# Mutating a nanobody against a PqqD family protein from Thiodictyon

An aspartate sits on one of this target's helices, a negative charge with leucines, an isoleucine and an alanine for company. Beside that mostly greasy patch runs a β-strand bearing a glutamate and a histidine. Together they formed the site for a 125-residue nanobody designed against the HPr-rel-A system PqqD family protein from Thiodictyon, of which the sequence here may be a single domain.

Target: MLSSASNRPPLYEVCPADKLVWAHWEADSSLYHRGTGETHLLSPLPTEIVRTLERGPLTLTELAAVLAGVCETPDSADWQDKLGRILGDLMALEIVDRRDDED

Starting nanobody: QVQLVESGGGSVQAGGSLRLSCAASGRTISTYNMAWFRQAPGKERENVAVINSDGSITYYAESVKGRFTISRDNAKNTVYLQMNSLKPEDTAVYYCAAAKDYISALRGPGTVDYWGQGTQVTVSS

Backbone model:
Amino acid sequence: MLSSASNRPPLYEVCPADKLVWAHWEADSSLYHRGTGETHLLSPLPTEIVRTLERGPLTLTELAAVLAGVCETPDSADWQDKLGRILGDLMALEIVDRRDDED
Amino acid sequence: QVQLVESGGGSVQAGGSLRLSCAASGRTISTYNMAWFRQAPGKERENVAVINSDGSITYYAESVKGRFTISRDNAKNTVYLQMNSLKPEDTAVYYCAAAKDYISALRGPGTVDYWGQGTQVTVSS
């Protein structure tokens, strides 16, 4: 028997808002993280991911649907894979958190 | 496995420019996060710039912001570092690095998956 998946898809949320400083808004965005002391340059898609999650936590499926509309692109499996990879990078940077369970 | 070969190093006067290239072979780097590190004599190897696998997130060390630009061309399996307004303090051996985890590319060197052999950059005043 293969392991069962969680019945609840994980939620993604921005780290506490007082940790992030949007330094300069141009074609690319600059995002300073007070906790890590790092500044990262985000292209429009990771920028929209973080901005969308600032409005509230979402699952990957929900985020993909919202951003597919905003970016005028199909909500395909490839689209969801792309978003998942960027979310993984943002999690490594402590900008986004994932909640897999109800701890 | 992945072999990384840097090129484009050399000597240049302060204020000048160089473009480093890192050609990968063995596998495509399209799923790797790529970074440039540098090491001056007697100093620790330090991160200079990072670019994630699709190029959508980049990072620059404070000392190079506004002067250096990292980019990638996955079709050519190559990563670049454009270095402008060079200073004598930029003198170092520059290393290309590849890592599956973004944090490894950012905070290595101990968790980097592949290193290049390095290319010398010398900036004279």

Every structure and binding outcome here came from computer prediction, and none was measured. Numbering runs sequentially along each chain rather than by an antibody scheme.

At the start, the nanobody's CDR2 loop lay along the target's strand and reached the helical aspartate, Asp89, while CDR3 touched both helix and strand. In each round, a script mutated the best design so far, the incumbent, and the variant was compared with it.

## Round 1: aspartate in place of Tyr59

The way I saw the prediction, aspartate in place of Tyr59 was a loss for binding. This CDR2 tyrosine had packed against the target's Glu38 and His40, and the variant had no reliable pose. Aspartate probably gave up that packing while bringing a negative charge toward Glu38. The starting design remained the incumbent.

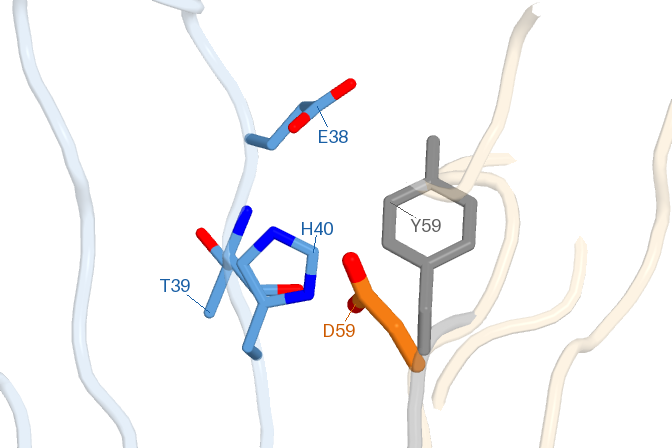
Aspartate in place of Tyr59, overlaid on the earlier pose near Glu38 and His40, with the old side chain gray, the new one orange and target residues blue. Only one of the repeated predictions is pictured each time, with dashes for its possible hydrogen bonds; only those that persist from model to model count as bonds in the text.

## Round 2: tyrosine in place of Asn52

With tyrosine in place of Asn52, the nanobody's predicted hold loosened sharply. The CDR2 asparagine had rested against the target's Asp89 and hydrogen-bonded to it, whereas the variant could not be placed with confidence. A long aromatic side chain probably could not reproduce the compact amide's geometry, and Asn52 stayed.

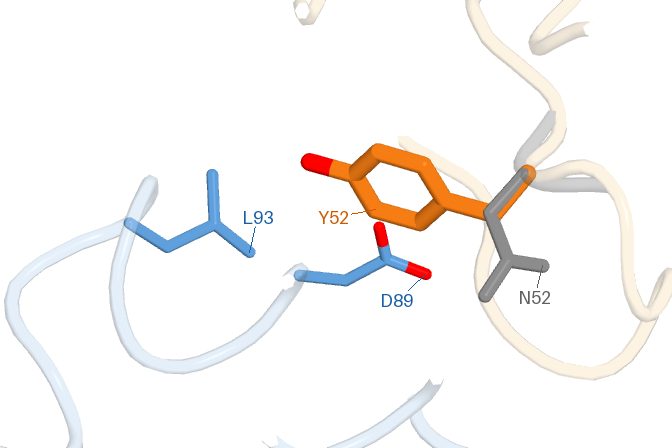
Tyrosine in place of Asn52, overlaid on the earlier pose beside the target's Asp89 and Leu93.

## Round 3: phenylalanine in place of Ile57

Under phenylalanine in place of Ile57, modelled binding was far worse. The CDR2 isoleucine had nestled among the target's Leu42, Pro46 and Leu90, and no trustworthy pose emerged without it. Both residues are hydrophobic, so shape was the likelier problem. The mutation was dropped.

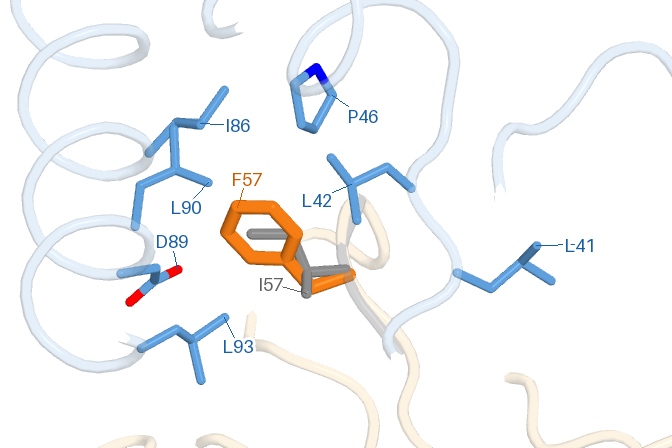
Phenylalanine in place of Ile57, with target residues including Leu42, Pro46 and Leu90.

## Round 4: arginine in place of Tyr59

Owing to arginine in place of Tyr59, the predicted complex strengthened. Where tyrosine had packed on the target's Glu38 and His40, arginine formed a salt bridge with Glu38. In CDR3, Arg107 lost its own bridge to that glutamate and Ile103 eased away from the target's Ala92. Taken with the aspartate result, this suggested that position 59 preferred a charge opposite to Glu38. The variant became the incumbent.

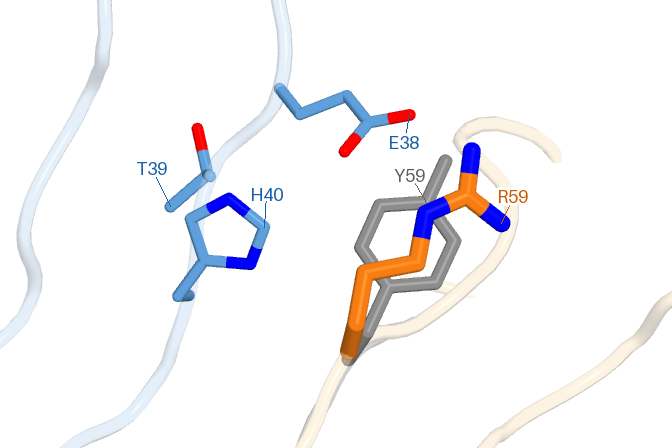
Arginine in place of Tyr59, next to the target's Glu38, Thr39 and His40.

## Round 5: tyrosine in place of Ser56

As I read the model, tyrosine in place of Ser56 was a large loss for binding. This CDR2 serine had made a backbone-to-backbone hydrogen bond with the target's Ser43 and packed on Pro46. The variant's placement was uncertain, but a bulky ring could plausibly have held the backbones apart. Ser56 was kept.

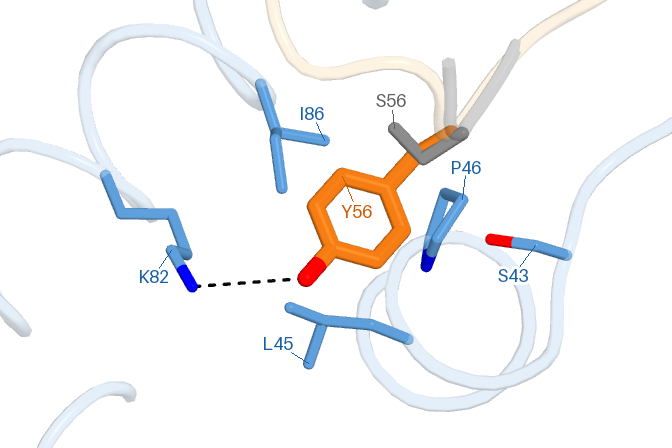
Tyrosine in place of Ser56, with target residues including Ser43, Pro46 and Ile86.

## Round 6: serine in place of Asn52, valine in place of Ile103

Once serine replaced Asn52 and valine replaced Ile103, the computed grip slackened greatly. Asn52 had bonded to the target's Asp89, while Ile103 in CDR3 only grazed Ala92. No dependable pose resulted. Serine may have been too short to reach Asp89, though the paired change left the blame unassigned. Neither mutation was retained.

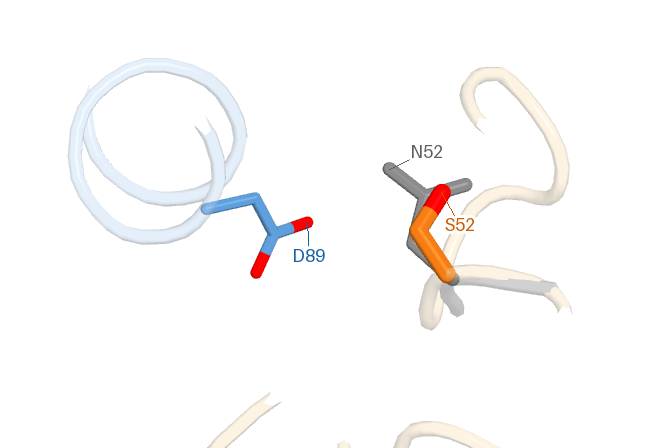
Serine in place of Asn52, shown with the target's Asp89.

## Round 7: glycine in place of Thr58

Under glycine in place of Thr58, predicted binding was much poorer. The CDR2 threonine had paired its backbone with that of the target's Leu41, and the variant found no convincing position. Glycine can make the same hydrogen bond, so its flexibility may have undermined the strand shape that β-branched threonine favors. The incumbent stood.

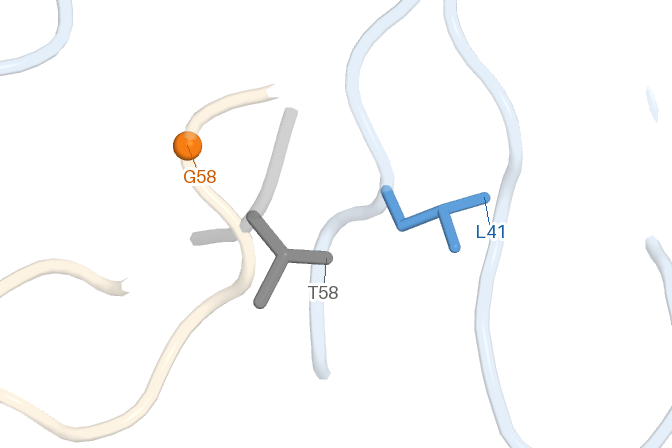
Glycine in place of Thr58, overlaid on the earlier pose beside the target's Leu41.

## Round 8: valine in place of Asp54, isoleucine in place of Thr58

Owing to valine in place of Asp54 and isoleucine in place of Thr58, both in CDR2, the modelled complex grew stronger. Asp54 had only brushed the target's Lys82 and Ile86, whereas valine packed against both and against Arg85. Isoleucine, β-branched like threonine, preserved the backbone bond to the target's Leu41.

The nanobody's Ser53 also gained a hydrogen bond to Arg85, and Ile103 settled back onto Ala92. The credit could not be divided, and both mutations entered the incumbent.

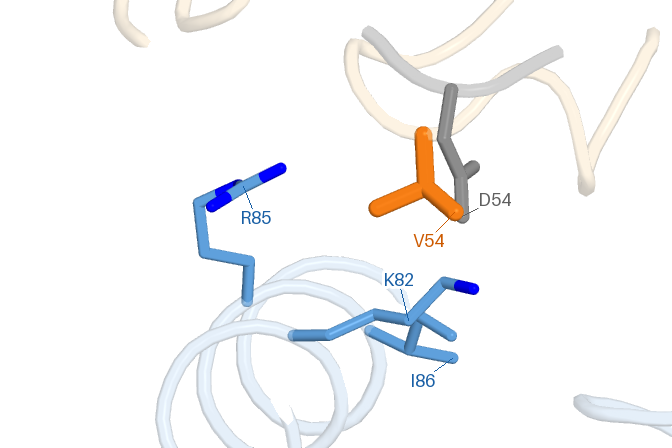
Valine in place of Asp54, beside the target's Lys82, Arg85 and Ile86.

## Round 9: tyrosine in place of Ile57, valine in place of Arg59

To my eye, tyrosine in place of Ile57 with valine in place of Arg59 was a heavy predicted loss. Ile57 had packed on the target's Pro46 and Leu90, and Arg59 had bridged to Glu38. The new pose was unreliable. Either another ring at 57 or the missing charge at 59 could have been responsible, and both were discarded.

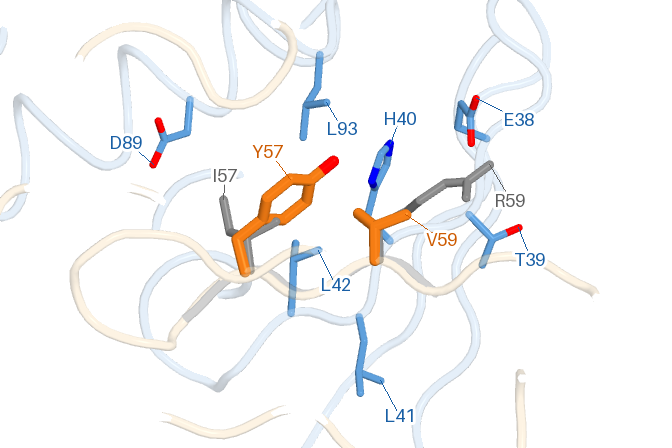
Tyrosine in place of Ile57 and valine in place of Arg59, overlaid on the earlier pose near target residues including Glu38, His40 and Leu42.

## Round 10: glutamate in place of Tyr102, proline in place of Ile103

With glutamate in place of Tyr102 and proline in place of Ile103, the expected hold loosened. These CDR3 positions roughly traded partners. Tyrosine had packed on the target's Asp89 and Leu93, but glutamate met Ala92; isoleucine had packed on Ala92, but proline met Asp89.

Elsewhere, Ile57 gained packing on the target's Leu93 and Arg59 on Glu38, while Val54 lost Arg85. An acid near Asp89 or a stiffened loop might have explained the decline. Neither mutation went forward.

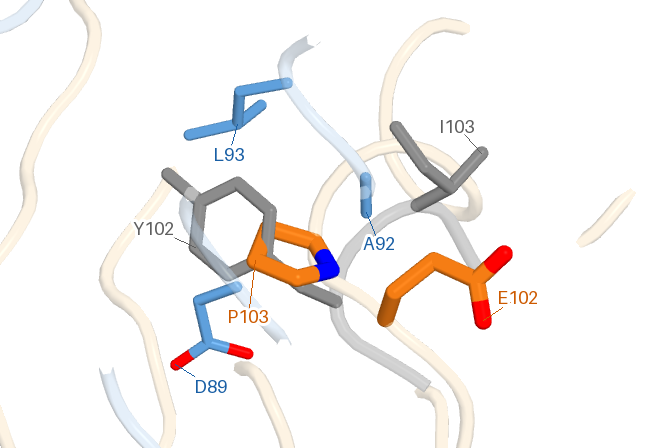
Glutamate in place of Tyr102 and proline in place of Ile103, with the target's Asp89, Ala92 and Leu93.

## Round 11: tyrosine in place of Val54, lysine in place of Ser56

Under tyrosine in place of Val54 and lysine in place of Ser56, computed binding was far worse. Val54 had lain against the target's Lys82, Arg85 and Ile86, and Ser56 against Ser43 and Pro46. The model could not settle on a pose. Two larger side chains may have crowded this CDR2 turn, and the pair was dropped.

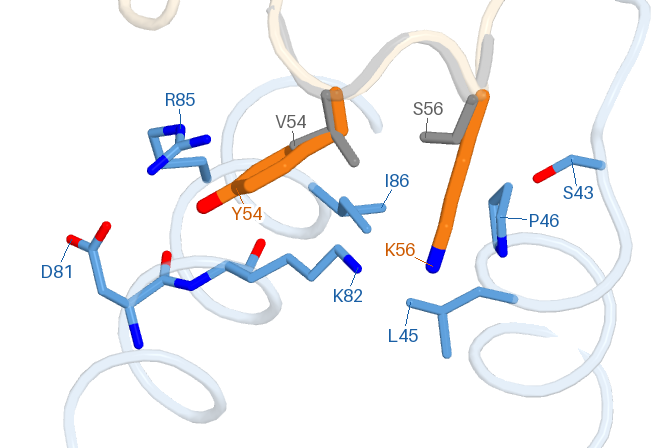
Tyrosine in place of Val54 and lysine in place of Ser56, overlaid on the earlier pose near target residues including Ser43, Pro46, Lys82 and Ile86.

## Round 12: asparagine in place of Ser53

Owing to asparagine in place of Ser53, the predicted complex weakened greatly. The CDR2 serine had hydrogen-bonded to the target's Arg85, and the variant's position was doubtful. Asparagine can also accept hydrogen bonds, so its extra size may have mattered, but the contacts did not settle this. Ser53 stayed.

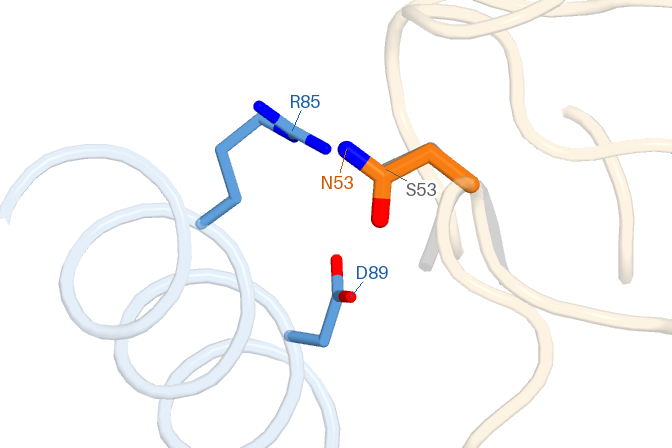
Asparagine in place of Ser53, overlaid on the earlier pose near the target's Arg85 and Asp89.

## Round 13: aspartate in place of Ser30

The way I saw it, aspartate in place of Ser30 was a non-event for predicted binding. This CDR1 serine had only skimmed the target's Arg85. Aspartate made a backbone hydrogen bond to it but no salt bridge, so the added charge apparently went unused. The incumbent kept its serine.

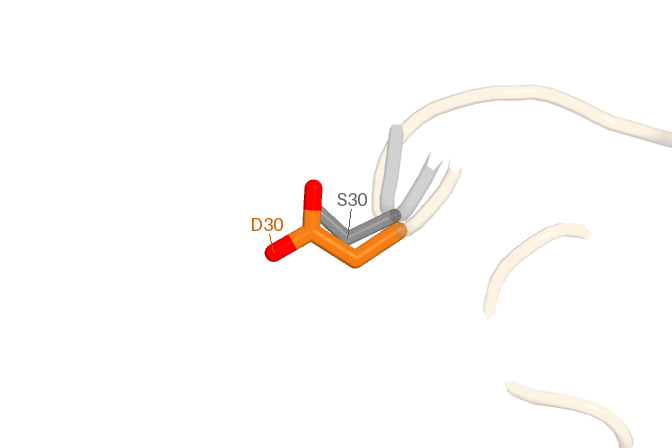
Aspartate in place of Ser30, with no target residue close enough to be drawn.

## Round 14: alanine in place of Tyr102

With alanine in place of Tyr102, the nanobody's modelled hold tightened. The tyrosine had covered the target's Asp89 and Leu93, whereas alanine scarcely reached Ala92. Neighboring Ile103 shifted from Ala92 onto Asp89 and Leu93, Arg59 gained packing on Glu38, and Val54 lost its packing on Arg85. Removing the ring may have let CDR3 settle more comfortably against the helix. This variant became the incumbent.

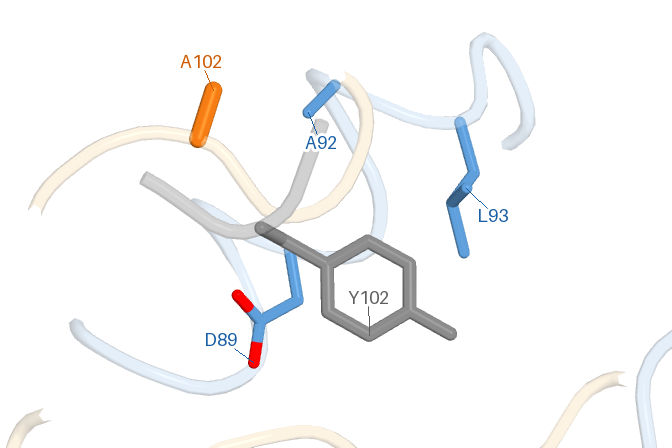
Alanine in place of Tyr102, with the target's Asp89, Ala92 and Leu93.

## Round 15: isoleucine in place of Val54, serine in place of Ile57

Under isoleucine in place of Val54 and serine in place of Ile57, expected binding fell steeply. Val54 had packed on the target's Ile86, and Ile57 on Leu42, Pro46 and Leu90. No credible pose remained. I suspected that small, polar serine left the hydrophobic patch unfilled, although it was not tested alone. Both mutations were set aside.

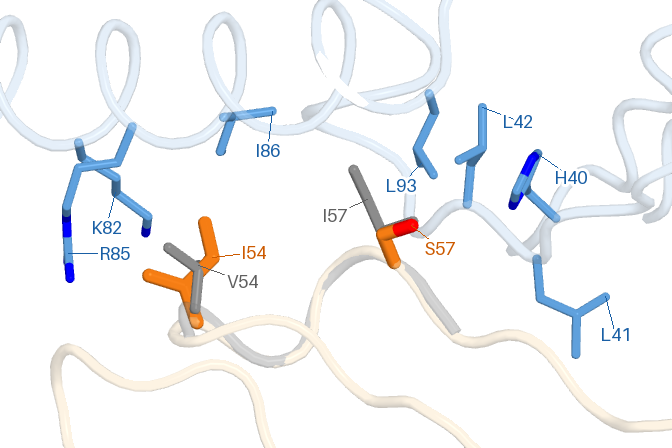
Isoleucine in place of Val54 and serine in place of Ile57, overlaid on the earlier pose near target residues including Leu42, Ile86 and Leu93.

## Round 16: aspartate in place of Val54, arginine in place of Ile103

Owing to aspartate in place of Val54 and arginine in place of Ile103, the computed complex strengthened. Position 54 returned to its original residue, trading packing on the target's Ile86 for glancing contact with Lys82 and Ile86. Isoleucine at 103 had packed on Asp89 and Leu93, whereas arginine lay near the target's Arg98, a like charge.

Those contacts did not explain the gain. A new hydrogen bond from Asn33 in CDR1 to Asp89 may have helped, although Ser30 lost a backbone bond to Arg85. Both mutations were carried forward.

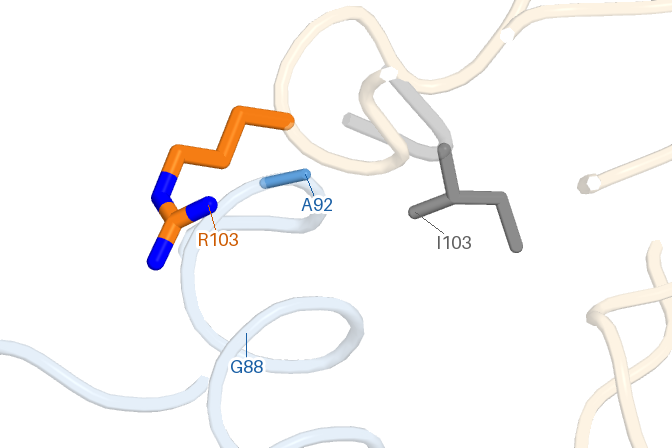
Arginine in place of Ile103, with the old nanobody overlaid on the new pose near the target's Gly88 and Ala92.

## Round 17: leucine in place of Ile58

By my reading, leucine in place of Ile58 was a major loss for predicted binding. Isoleucine had both packed on the target's Leu41 and bonded to its backbone. Leucine did neither, merely brushing Thr39 and His40, and Arg59 lost its packing on Glu38. Like glycine, leucine lacks the β-branch of threonine and isoleucine, which probably helped hold this stretch in strand shape. Ile58 stayed.

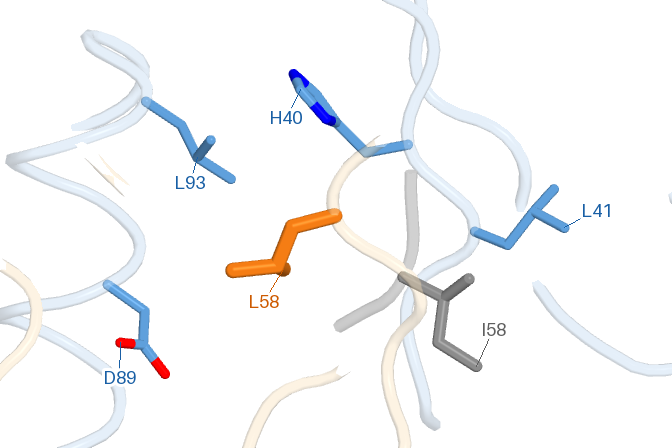
Leucine in place of Ile58, with target residues including His40 and Leu41.

## Round 18: lysine in place of Asn52, leucine in place of Ala105

With lysine in place of Asn52 and leucine in place of Ala105, the predicted hold loosened drastically. Asn52 had packed on and bonded to the target's Asp89, and Ala105 in CDR3 had rested on Ala92. The variant could not be positioned reliably. Lysine offered a complementary charge, but either longer side chain might have crowded the helix. Neither was kept.

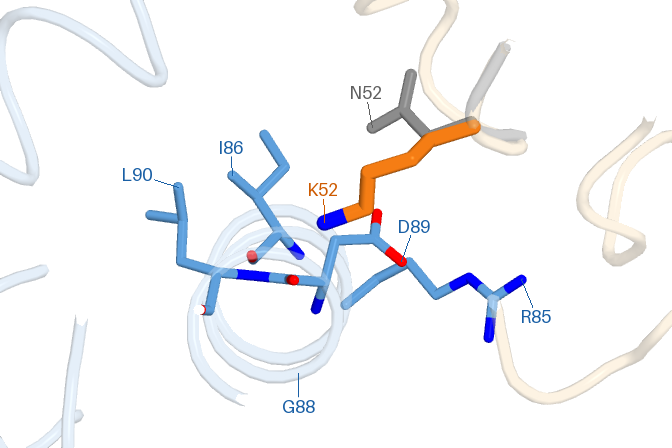
Lysine in place of Asn52, overlaid on the earlier pose near target residues including Arg85, Ile86 and Asp89.

## The final design

The best design came from round 16. It had a confidently modelled interface and was predicted to bind far better than the start, from which it differed by Ile58, Arg59, Ala102 and Arg103.

Final nanobody: QVQLVESGGGSVQAGGSLRLSCAASGRTISTYNMAWFRQAPGKERENVAVINSDGSIIRYAESVKGRFTISRDNAKNTVYLQMNSLKPEDTAVYYCAAAKDARSALRGPGTVDYWGQGTQVTVSS

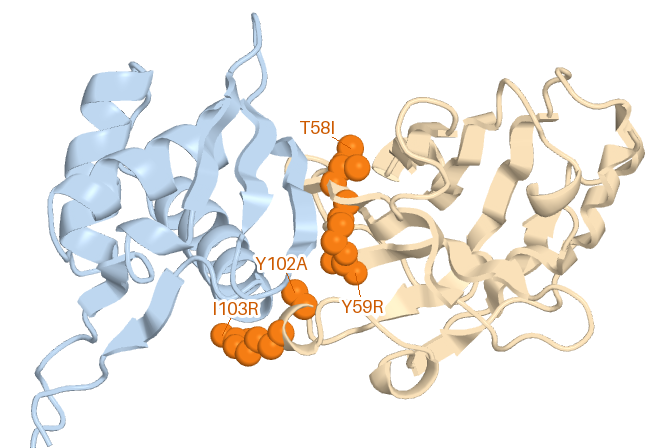
The final complex, with the target pale blue, the nanobody pale orange and side chains that differ from the start as orange spheres.

## What this target wants

The predictions favored a CDR2 paired with the target's backbone at Leu41 and Ser43, with a small serine at 56, a β-branched residue at 58, and Tyr60 resting on Leu41. They favored isoleucine at 57 against the target's Leu42, Pro46 and Leu90, and arginine at 59 opposite Glu38, which the nanobody's Arg107 also bridged in the final model.

On the helix, the models favored asparagines at 52 and 33 bonding to Asp89, and serine at 53. Alanine did better than tyrosine at 102, and Ala105 lay against the target's Ala92. Positions 54 and 103 were less clear, since neither was changed alone.

The predictions argued against aromatic rings at 52, 56 and 57, asparagine at 53, glycine or leucine at 58, and an acid at 59. Overall, they favored a compact, closely fitted CDR2 with a positive charge facing Glu38.